Mutating a nanobody against a DUF4258 protein

An arginine on the N-terminal helix is the most distinctive residue of this site, a positive charge just beyond a hydrophobic patch of isoleucine and leucine. A strand carrying serine and glutamate lies nearby. The target is a DUF4258 domain-containing protein from Lachnospiraceae, possibly just one domain of it. All structures and binding effects here are predictions, and nothing has been measured.

Target: MEIVDLIVGRLHETIRNGEIGLDYTFDCNREKNKSFDREYNLSISKKEEILLKLEREHYVKSEESMNKEHINDTVHIFKINEKLMPRYDELADYRLVCIYIKVTWPEGKEPMFIISFHEDEEI

Starting nanobody: QVQLQESGGGLVQPGGSLRLSCAASGSNIRLPIMGWYRQAPGKQRELVAAIDGSGYTAYADSVKGRFTISRDNAKNTVYLQMNSLKPEDTAVYYCTALAVGETELYWGQGTQVTVSS

The two are predicted to dock like this:
């Protein structure tokens, strides 16, 4: 067990033992999140499955929130590679996609907010 | 840069209690995670307990129910309350912190805890 595993462990506990809308929620207002869901036909359950695959090696860093009203909020950034089937290309095989994931516990409390869940712009 | 200053180590009898403190100092410090590692002679260093800025905690199985980690965010200080101490808790205890924007841990110099029968 390493110190970063505290972040991963909390994330896993929240998903496994929590209820969407109560203990965690996805930011549905970001266009990058919406377009990513459409491009790969991602269900909530698929995104939960991917979140449960996060481990220490996927952790990138923690940053301060850019939201001035929540200056004590810390965001945690992960990147994970997944094979995903593009929705609109019937002839395409699975693509290896690097997913950028950003989560926070606003004011340190539930619900955990998945701010970002979309393709990373860097390979 | 972050400096970590540990205090509170010492000699205690089995079944006794000890409280470790670790104060962080430095410019512009934000410490999303603080924690304690320990290293006993001839063993690998192991995580004992960790705490985030909201007070969410994790513990090694060997110390659950006996040790309590806490922090004072205003003082950038982390504490380890160690109860029901056993000889196998004898080790050098290291304070650690992960700062915003960093991927490497900051480490204290360590404080000796000895539980003698």
């Amino acid at each position: 067990m390493e110190i970063v595993d505290l972040i991963v462990g909390r994330l896993h506990e929240t998903i496994r033992n929590g209820e969407i809308g109560l203990d965690y929620t996805f930011d549905c207002n970001r266009e990058k999140n919406k377009s990513f869901d459409r491009e790969y036909n991602l269900s909530i359950s698929k995104k939960e499955e991917i979140l449960l695959k996060l481990e220490r090696e996927h952790y990138v860093k923690s940053e301060e929130s850019m939201n001035k009203e929540h200056i004590n909020d810390t965001v945690h950034i992960f990147k994970i590679n997944e094979k995903l089937m593009p929705r609109y290309d019937e002839l395409a095989d699975y693509r290896l996609v690097c997913i950028y994931i950003k989560v926070t516990w606003p004011e340190g409390k539930e619900p955990m907010f998945i701010i970002s869940f979309h393709e990373d712009e860097e390979i | 840069q972050v400096q970590l200053q540990e205090s509170g180590g010492g000699l205690v009898q089995p079944g006794g209690s000890l409280r470790l403190s670790c104060a962080a100092s430095g410019s512009n410090i934000r410490l999303p995670i603080m924690g304690w590692y320990r290293q006993a002679p001839g063993k690998q260093r192991e995580l004992v307990a960790a705490i985030d800025g909201s007070g969410y905690t994790a513990y090694a199985d060997s110390v659950k129910g006996r040790f309590t980690i806490s922090r004072d965010n205003a003082k950038n200080t982390v504490y380890l309350q160690m109860n029901s101490l056993k000889p196998e808790d004898t080790a050098v205890y290291y304070c650690t912190a992960l700062a915003v924007g960093e991927t490497e841990l900051y480490w204290g110099q360590g404080t000796q805890v000895t539980v003698s029968s």

Numbering is sequential along each chain, with no antibody scheme. Each step mutates the nanobody and is compared with the baseline, the best design up to that point.

Step 1. Gly35Leu changes a CDR1 glycine that only grazes target Ile3. It ranks far worse, and the baseline stays. No reliable complex emerges, so the reason is an inference: there may be no room for a bulky side chain this close to the helix.

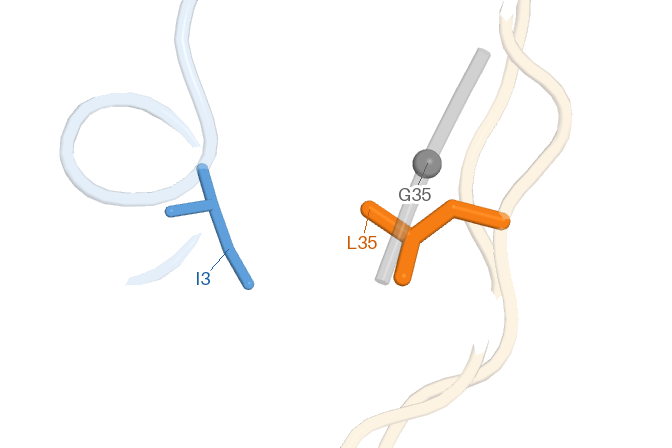
Gly35Leu near target Ile3, with the old side chain gray, the new one orange and target residues blue. Each close-up shows one of several predicted models, with close polar atoms joined by dashes; the text goes by what most predictions agree on, which may be fewer bonds.

Step 2. Leu98Thr/Gly101Leu alters CDR3, where Leu98 rests on target Tyr59 and Gly101 makes a backbone-to-backbone hydrogen bond with target Ser62. The pair is predicted to be very damaging and is dropped. The model finds no convincing pose. Threonine offers less hydrophobic surface and leucine restricts the loop more than glycine, so either could be responsible.

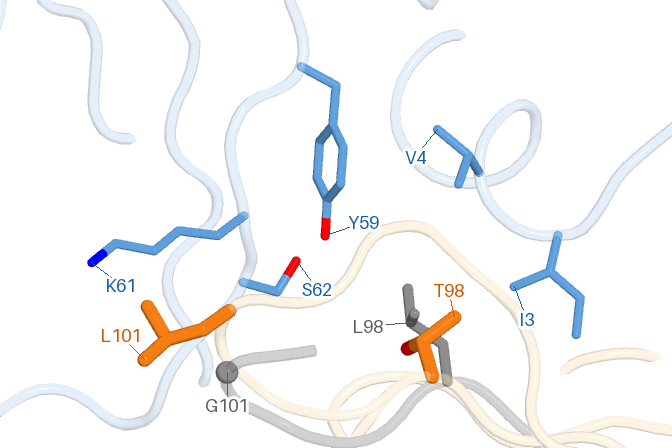
Leu98Thr/Gly101Leu with target Ile3, Val4, Tyr59, Lys61 and Ser62.

Step 3. Arg30Lys/Ile33Val is in CDR1. Arg30 packs and forms a salt bridge with target Glu64 and hydrogen bonds to Thr74, while Ile33 lies on target Ile3 and Ile7. The variant is superior by the score and becomes the baseline. Lys30 keeps the arginine's contacts and adds a hydrogen bond to the target's Asn72 backbone, and Val33 also touches Leu6. Slightly smaller residues of similar chemistry may fit better, though neither can be credited alone.

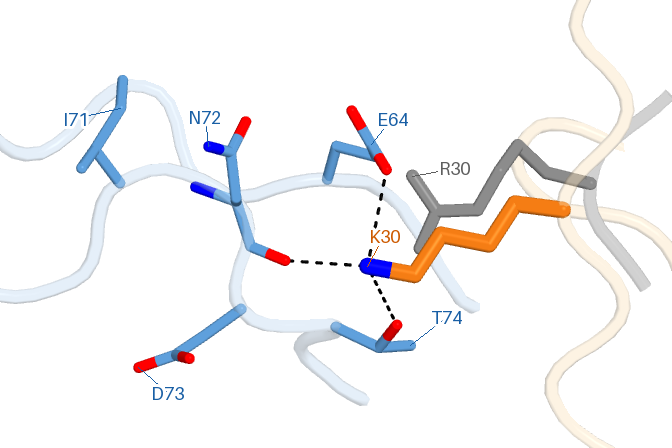
Arg30Lys with target Glu64, Ile71, Asn72, Asp73 and Thr74.

Step 4. Ser54Lys replaces a CDR2 serine that hydrogen bonds to target Arg10. This is computed to be unfavorable and is not kept. The lysine leaves Arg10, forming salt bridges with target Asp73 and Glu107 and a hydrogen bond to the Pro106 backbone. These apparently do not make up for losing the bond and putting a positive charge near an arginine.

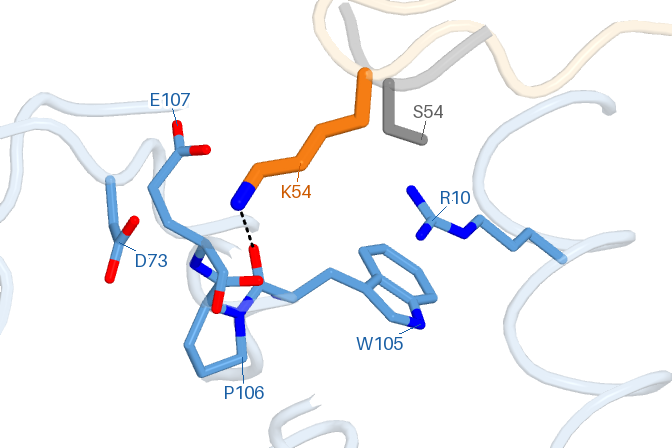
Ser54Lys with target Arg10, Asp73, Trp105, Pro106 and Glu107.

Step 5. Ala50Asp/Gly101Asp changes the CDR2 alanine against target Leu6 and the glycine bonded to target Ser62. It scores far below the baseline and is discarded. No trustworthy pose remains. Burying a carboxylate against leucine is probably costly, but Asp101 could also be repelled by the strand's glutamates.

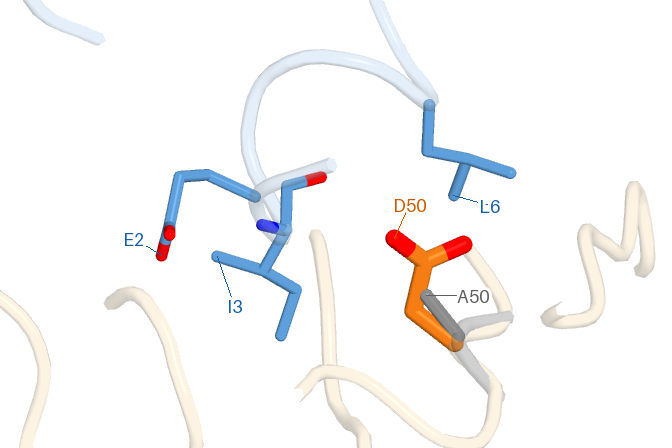
Ala50Asp laid onto the earlier design's pose, with target Glu2, Ile3 and Leu6.

Step 6. Tyr56Arg/Leu98Tyr involves CDR2's Tyr56, which lies across target Leu6 and Arg10 and hydrogen bonds to Glu13, and Leu98, which contacts target Tyr59. The result is greatly inferior by the score, so both revert. The complex cannot be placed with confidence. Arg56 would trade an aromatic ring for a like charge beside Arg10, and Tyr98 might be too large.

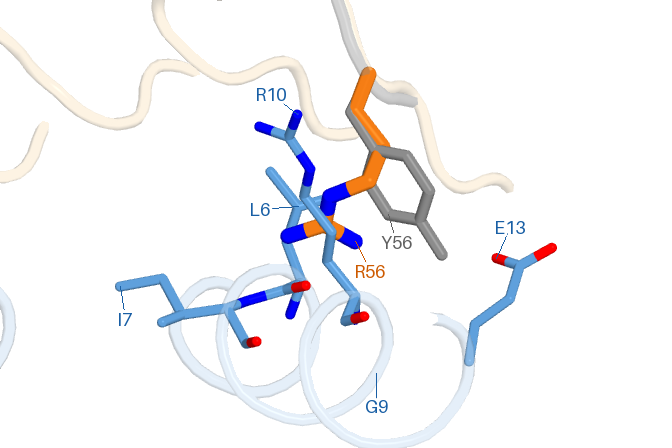
Tyr56Arg laid onto the earlier design's pose, with target Leu6, Ile7, Gly9, Arg10 and Glu13.

Step 7. Tyr56Pro/Gly101Asn changes the same tyrosine on the target helix, plus the glycine paired with target Ser62. The combination ranks far worse and is left behind, without a dependable pose. Proline removes both ring and hydroxyl and may distort CDR2, though this step cannot separate its effect from the asparagine's.

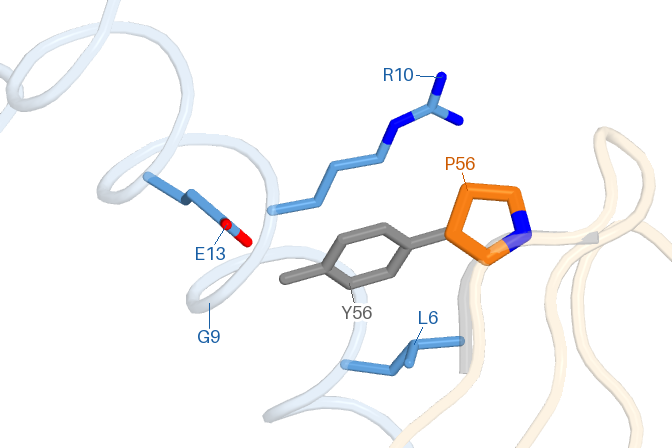
Tyr56Pro laid onto the earlier design's pose, with target Leu6, Gly9, Arg10 and Glu13.

Step 8. Tyr56Trp enlarges the ring at the residue touching target Leu6, Arg10 and Glu13. It scores below the baseline, so tyrosine stays. Tryptophan still covers Leu6 and Arg10, but the Glu13 hydrogen bond disappears, and the nanobody's Val33 loses Leu6. The tyrosine's hydroxyl and size both seem to matter.

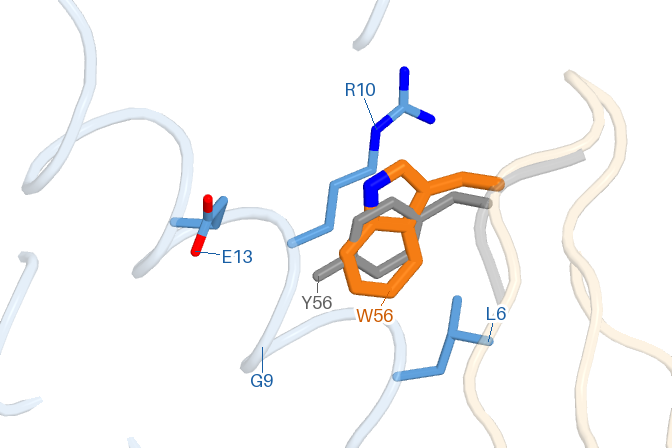
Tyr56Trp with target Leu6, Gly9, Arg10 and Glu13.

Step 9. Ser54Glu/Val100Asn replaces the serine bonded to target Arg10 and a CDR3 valine against target Glu63. The pair is predicted to be tolerated, with no clear gain, and is not adopted. Glu54 forms a salt bridge with Arg10, and Asn100 retains the Glu63 contact. The nanobody's Pro32 and Tyr56 also pick up target Ser62 and Gly9, respectively. These additions do not explain the flat result.

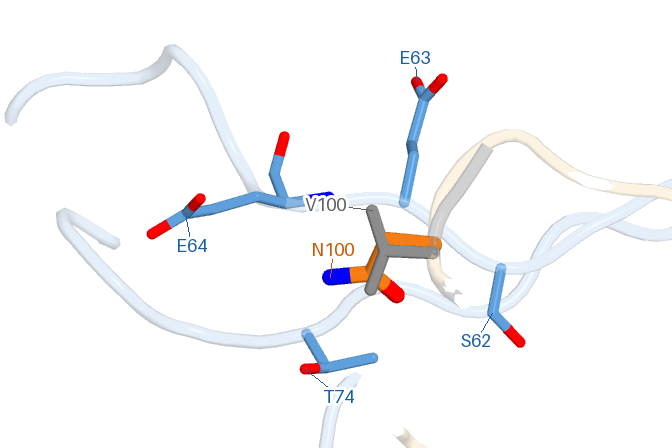
Val100Asn with target Ser62, Glu63, Glu64 and Thr74.

Step 10. Ser54Asn/Thr103Val again changes the partner of target Arg10, along with a CDR3 threonine that brushes target Val60 and Lys61. It ranks about level, leaving the baseline unchanged. Asn54 hydrogen bonds to Arg10 and leans on it, while Val103 only skims Val60. The nanobody's Pro32 gains packing on target Ser62, and Tyr56 on Glu13. One neutral hydrogen-bonding group may simply be standing in for another.

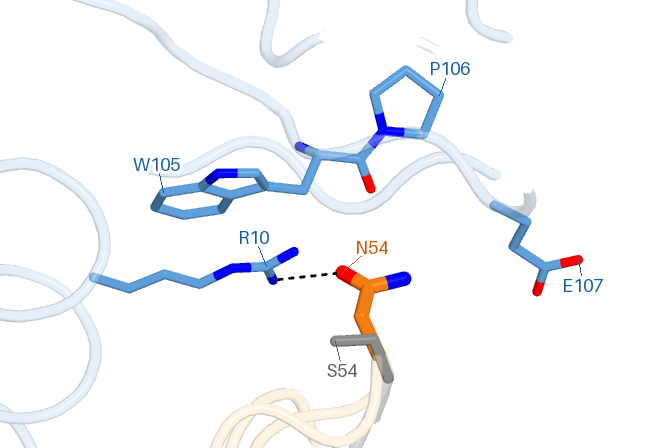
Ser54Asn with target Arg10, Trp105, Pro106 and Glu107.

Step 11. Leu98Met puts a flexible side chain where leucine meets target Tyr59. The computed effect is about neutral, and leucine is retained. Methionine reaches target Ile3, Val4 and Ile7 as well as Tyr59. Perhaps the cost of ordering a flexible chain cancels the broader packing.

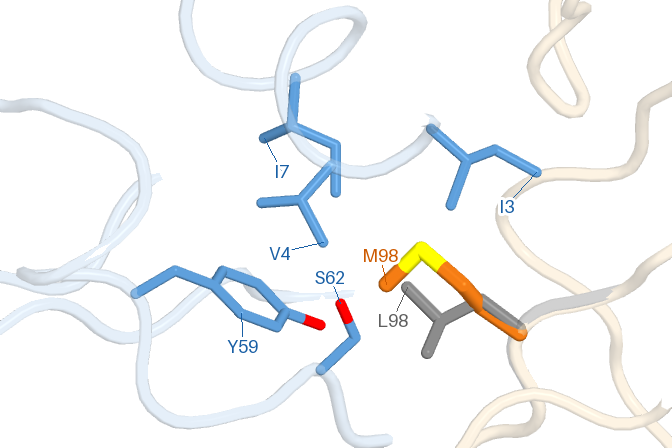
Leu98Met with target Ile3, Val4, Ile7, Tyr59 and Ser62.

Step 12. Tyr56Glu/Val100Asn changes the tyrosine over target Leu6, Arg10 and Glu13 and the valine beside target Glu63. Computed to be strongly unfavorable, it is set aside. No credible pose is found. Since Asn100 is tolerated in step 9, Glu56 is the likelier cause: it removes the ring and brings a negative charge toward Glu13.

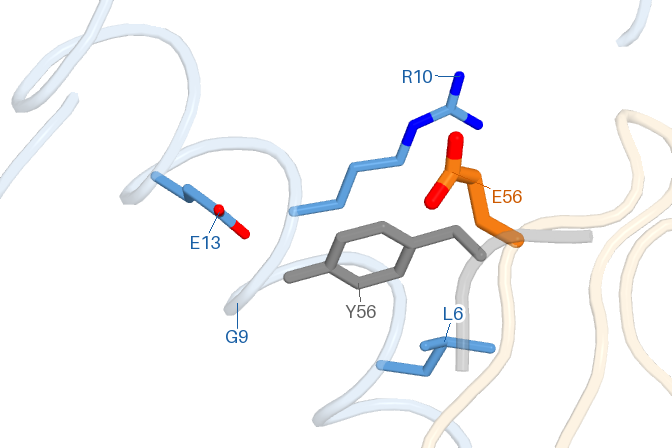
Tyr56Glu laid onto the earlier design's pose, with target Leu6, Gly9, Arg10 and Glu13.

Step 13. Ser54Asp puts a short acid in place of the serine hydrogen bonded to target Arg10. It is predicted to be advantageous and joins the baseline. Asp54 forms a salt bridge with Arg10 and packs against both it and target Gly108. Charge pairing fits the poorer result with lysine and the level one with asparagine. Glutamate makes the bridge without a gain, so shorter reach may matter, although its accompanying mutation clouds the comparison.

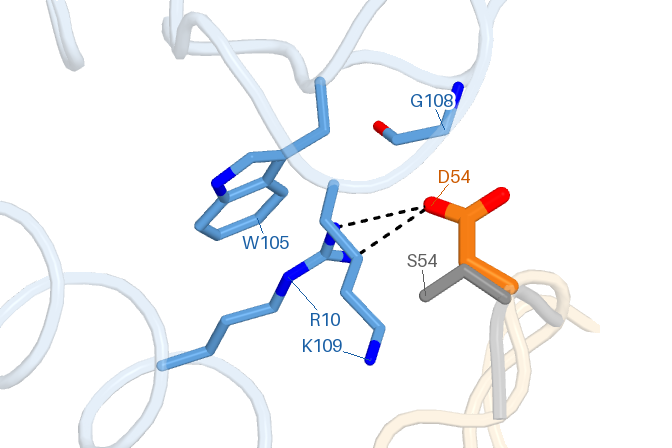
Ser54Asp with target Arg10, Trp105, Gly108 and Lys109.

Step 14. Val33Ala/Gly101Asn trims the valine on target Ile3, Leu6 and Ile7 and changes the glycine bonded to target Ser62. This variant scores above the baseline and replaces it. Ala33 touches only Ile3, and Asn101 preserves the backbone bond. The nanobody's Tyr37 and Leu47 stop packing on Ile3, and its Asp52 on Leu6. The contacts do not account for the gain, and neither mutation is isolated. Asn101 is evidently acceptable here, which points to proline as the trouble in step 7.

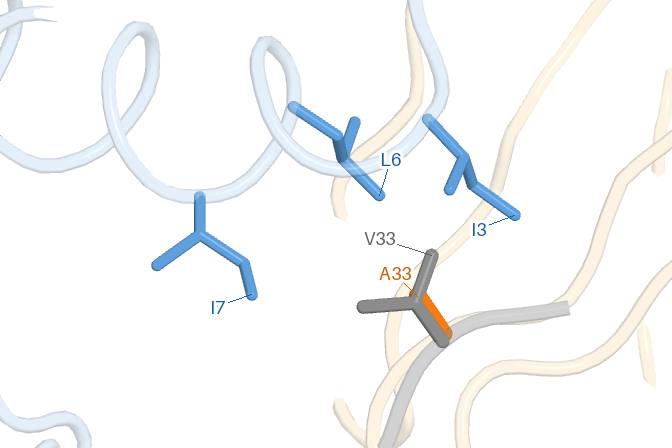
Val33Ala with target Ile3, Leu6 and Ile7.

Step 15. Asn28Gly/Ala58Leu changes a CDR1 residue with no lasting target contact and a CDR2 alanine at the fringe of target Leu6. The score hardly moves, and neither is carried forward. Gly28 stays clear, while Leu58 packs on target Met1, Asp5 and Leu6. This rim may be too exposed for added packing to pay off.

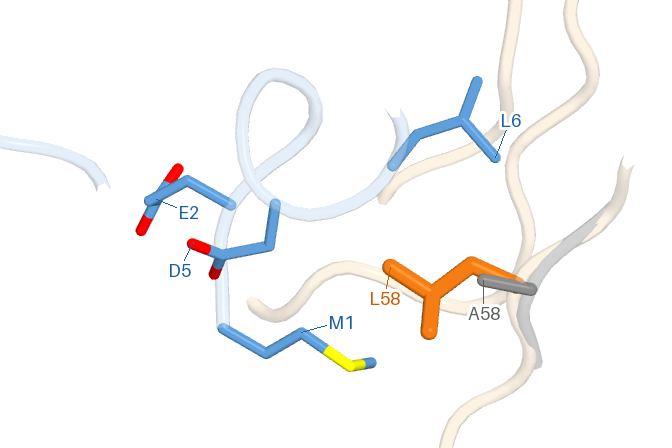
Ala58Leu with target Met1, Glu2, Asp5 and Leu6.

Step 16. Pro32Gly/Val100Ile alters the CDR1 proline on target Ser62 and the valine on target Ser62 and Glu63. It is inferior by the score, and the baseline holds. Ile100 extends to target Glu64 and the nanobody's Asn101 gains Glu63, but Gly32 loses steady contact. Losing the proline's packing and rigidity plausibly outweighs the additions, though isoleucine may contribute.

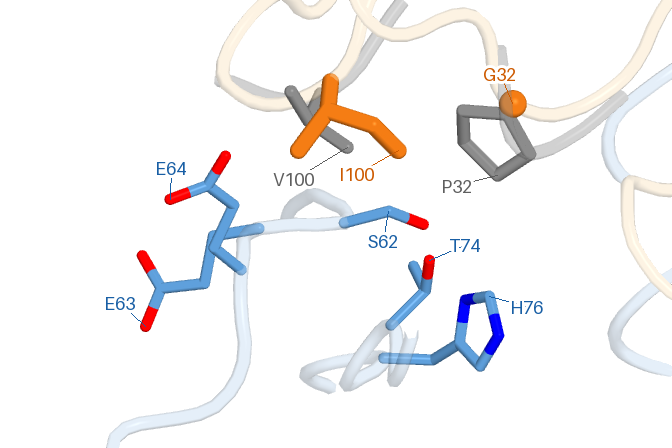
Pro32Gly/Val100Ile with target Ser62, Glu63, Glu64, Thr74 and His76.

Step 17. Gly35Val/Glu102Asp changes the glycine near target Ile3 and a CDR3 glutamate in faint contact with target Lys61. The prediction is severe damage, so neither is kept. No well-defined complex forms. Together with step 1, this suggests crowding at position 35, although Asp102 is not tested alone.

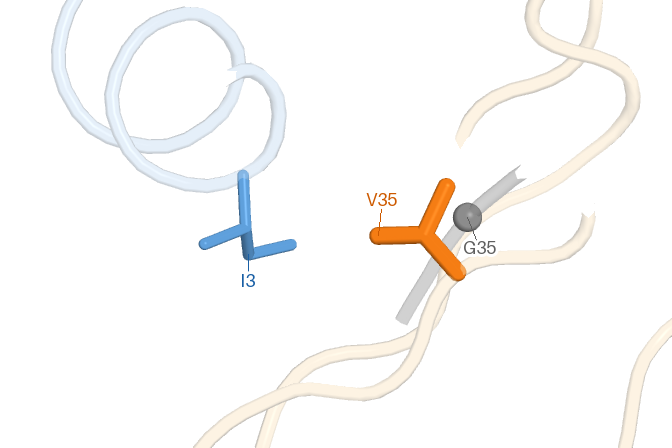
Gly35Val near target Ile3.

Step 18. Thr57Leu replaces a CDR2 threonine that scarcely meets target Leu6. It scores on a par with the baseline and is not taken up. Leucine makes equally little contact, probably because this side chain points away from the interface.

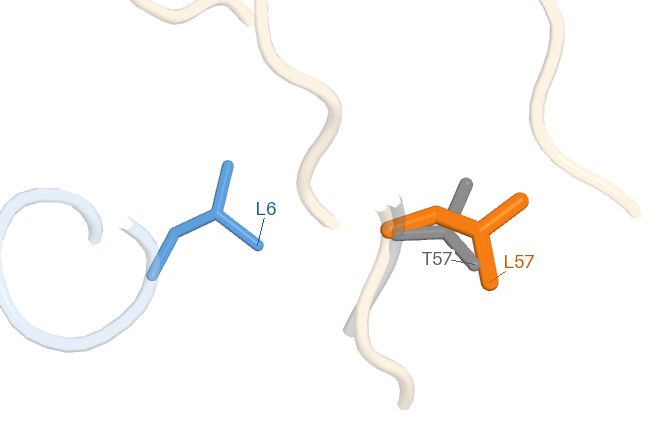
Thr57Leu near target Leu6.

The best design is the one from step 14, carrying Arg30Lys/Ile33Ala/Ser54Asp/Gly101Asn. It ranks far better than the start, and its interface is predicted with confidence.

Final nanobody: QVQLQESGGGLVQPGGSLRLSCAASGSNIKLPAMGWYRQAPGKQRELVAAIDGDGYTAYADSVKGRFTISRDNAKNTVYLQMNSLKPEDTAVYYCTALAVNETELYWGQGTQVTVSS

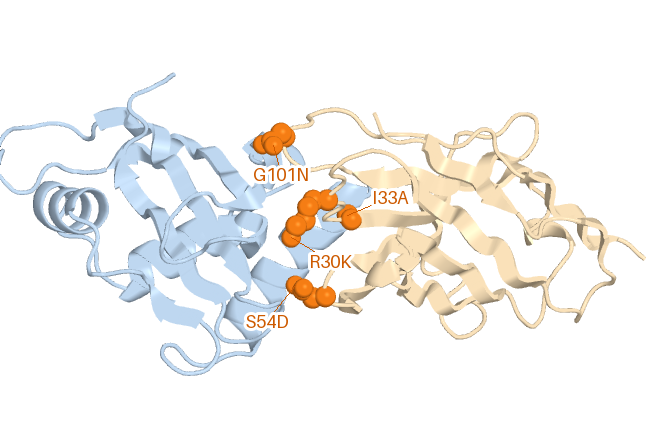
The whole final complex, with the target pale blue, the nanobody pale orange and side chains that differ from the start as orange spheres.

On the target's helix, the predictions favor short acids around Arg10, supplied by the nanobody's Asp52 and Asp54, and a tyrosine at 56 that covers Leu6 and Arg10 while hydrogen bonding to Glu13. Target Ile3 and Leu6 are met by compact nonpolar residues, Ala33 and Ala50, with Leu105 also on Ile3. Framework Tyr37 and Leu47 hold the target's N-terminus.

Along the target's strand, they favor a positive residue at 30 for Glu64, proline at 32 against Ser62, and a backbone at 101 that pairs with Ser62. Leucine or methionine at 98 suits target Tyr59, and valine at 100 serves for Glu63.

The predictions argue against bulk at 35, a positive charge at 54 and replacing Tyr56. On evidence from paired mutations only, they also discourage aspartate at 50, glycine at 32, and threonine or tyrosine at 98. Extra contacts alone are no reason to expect tighter binding.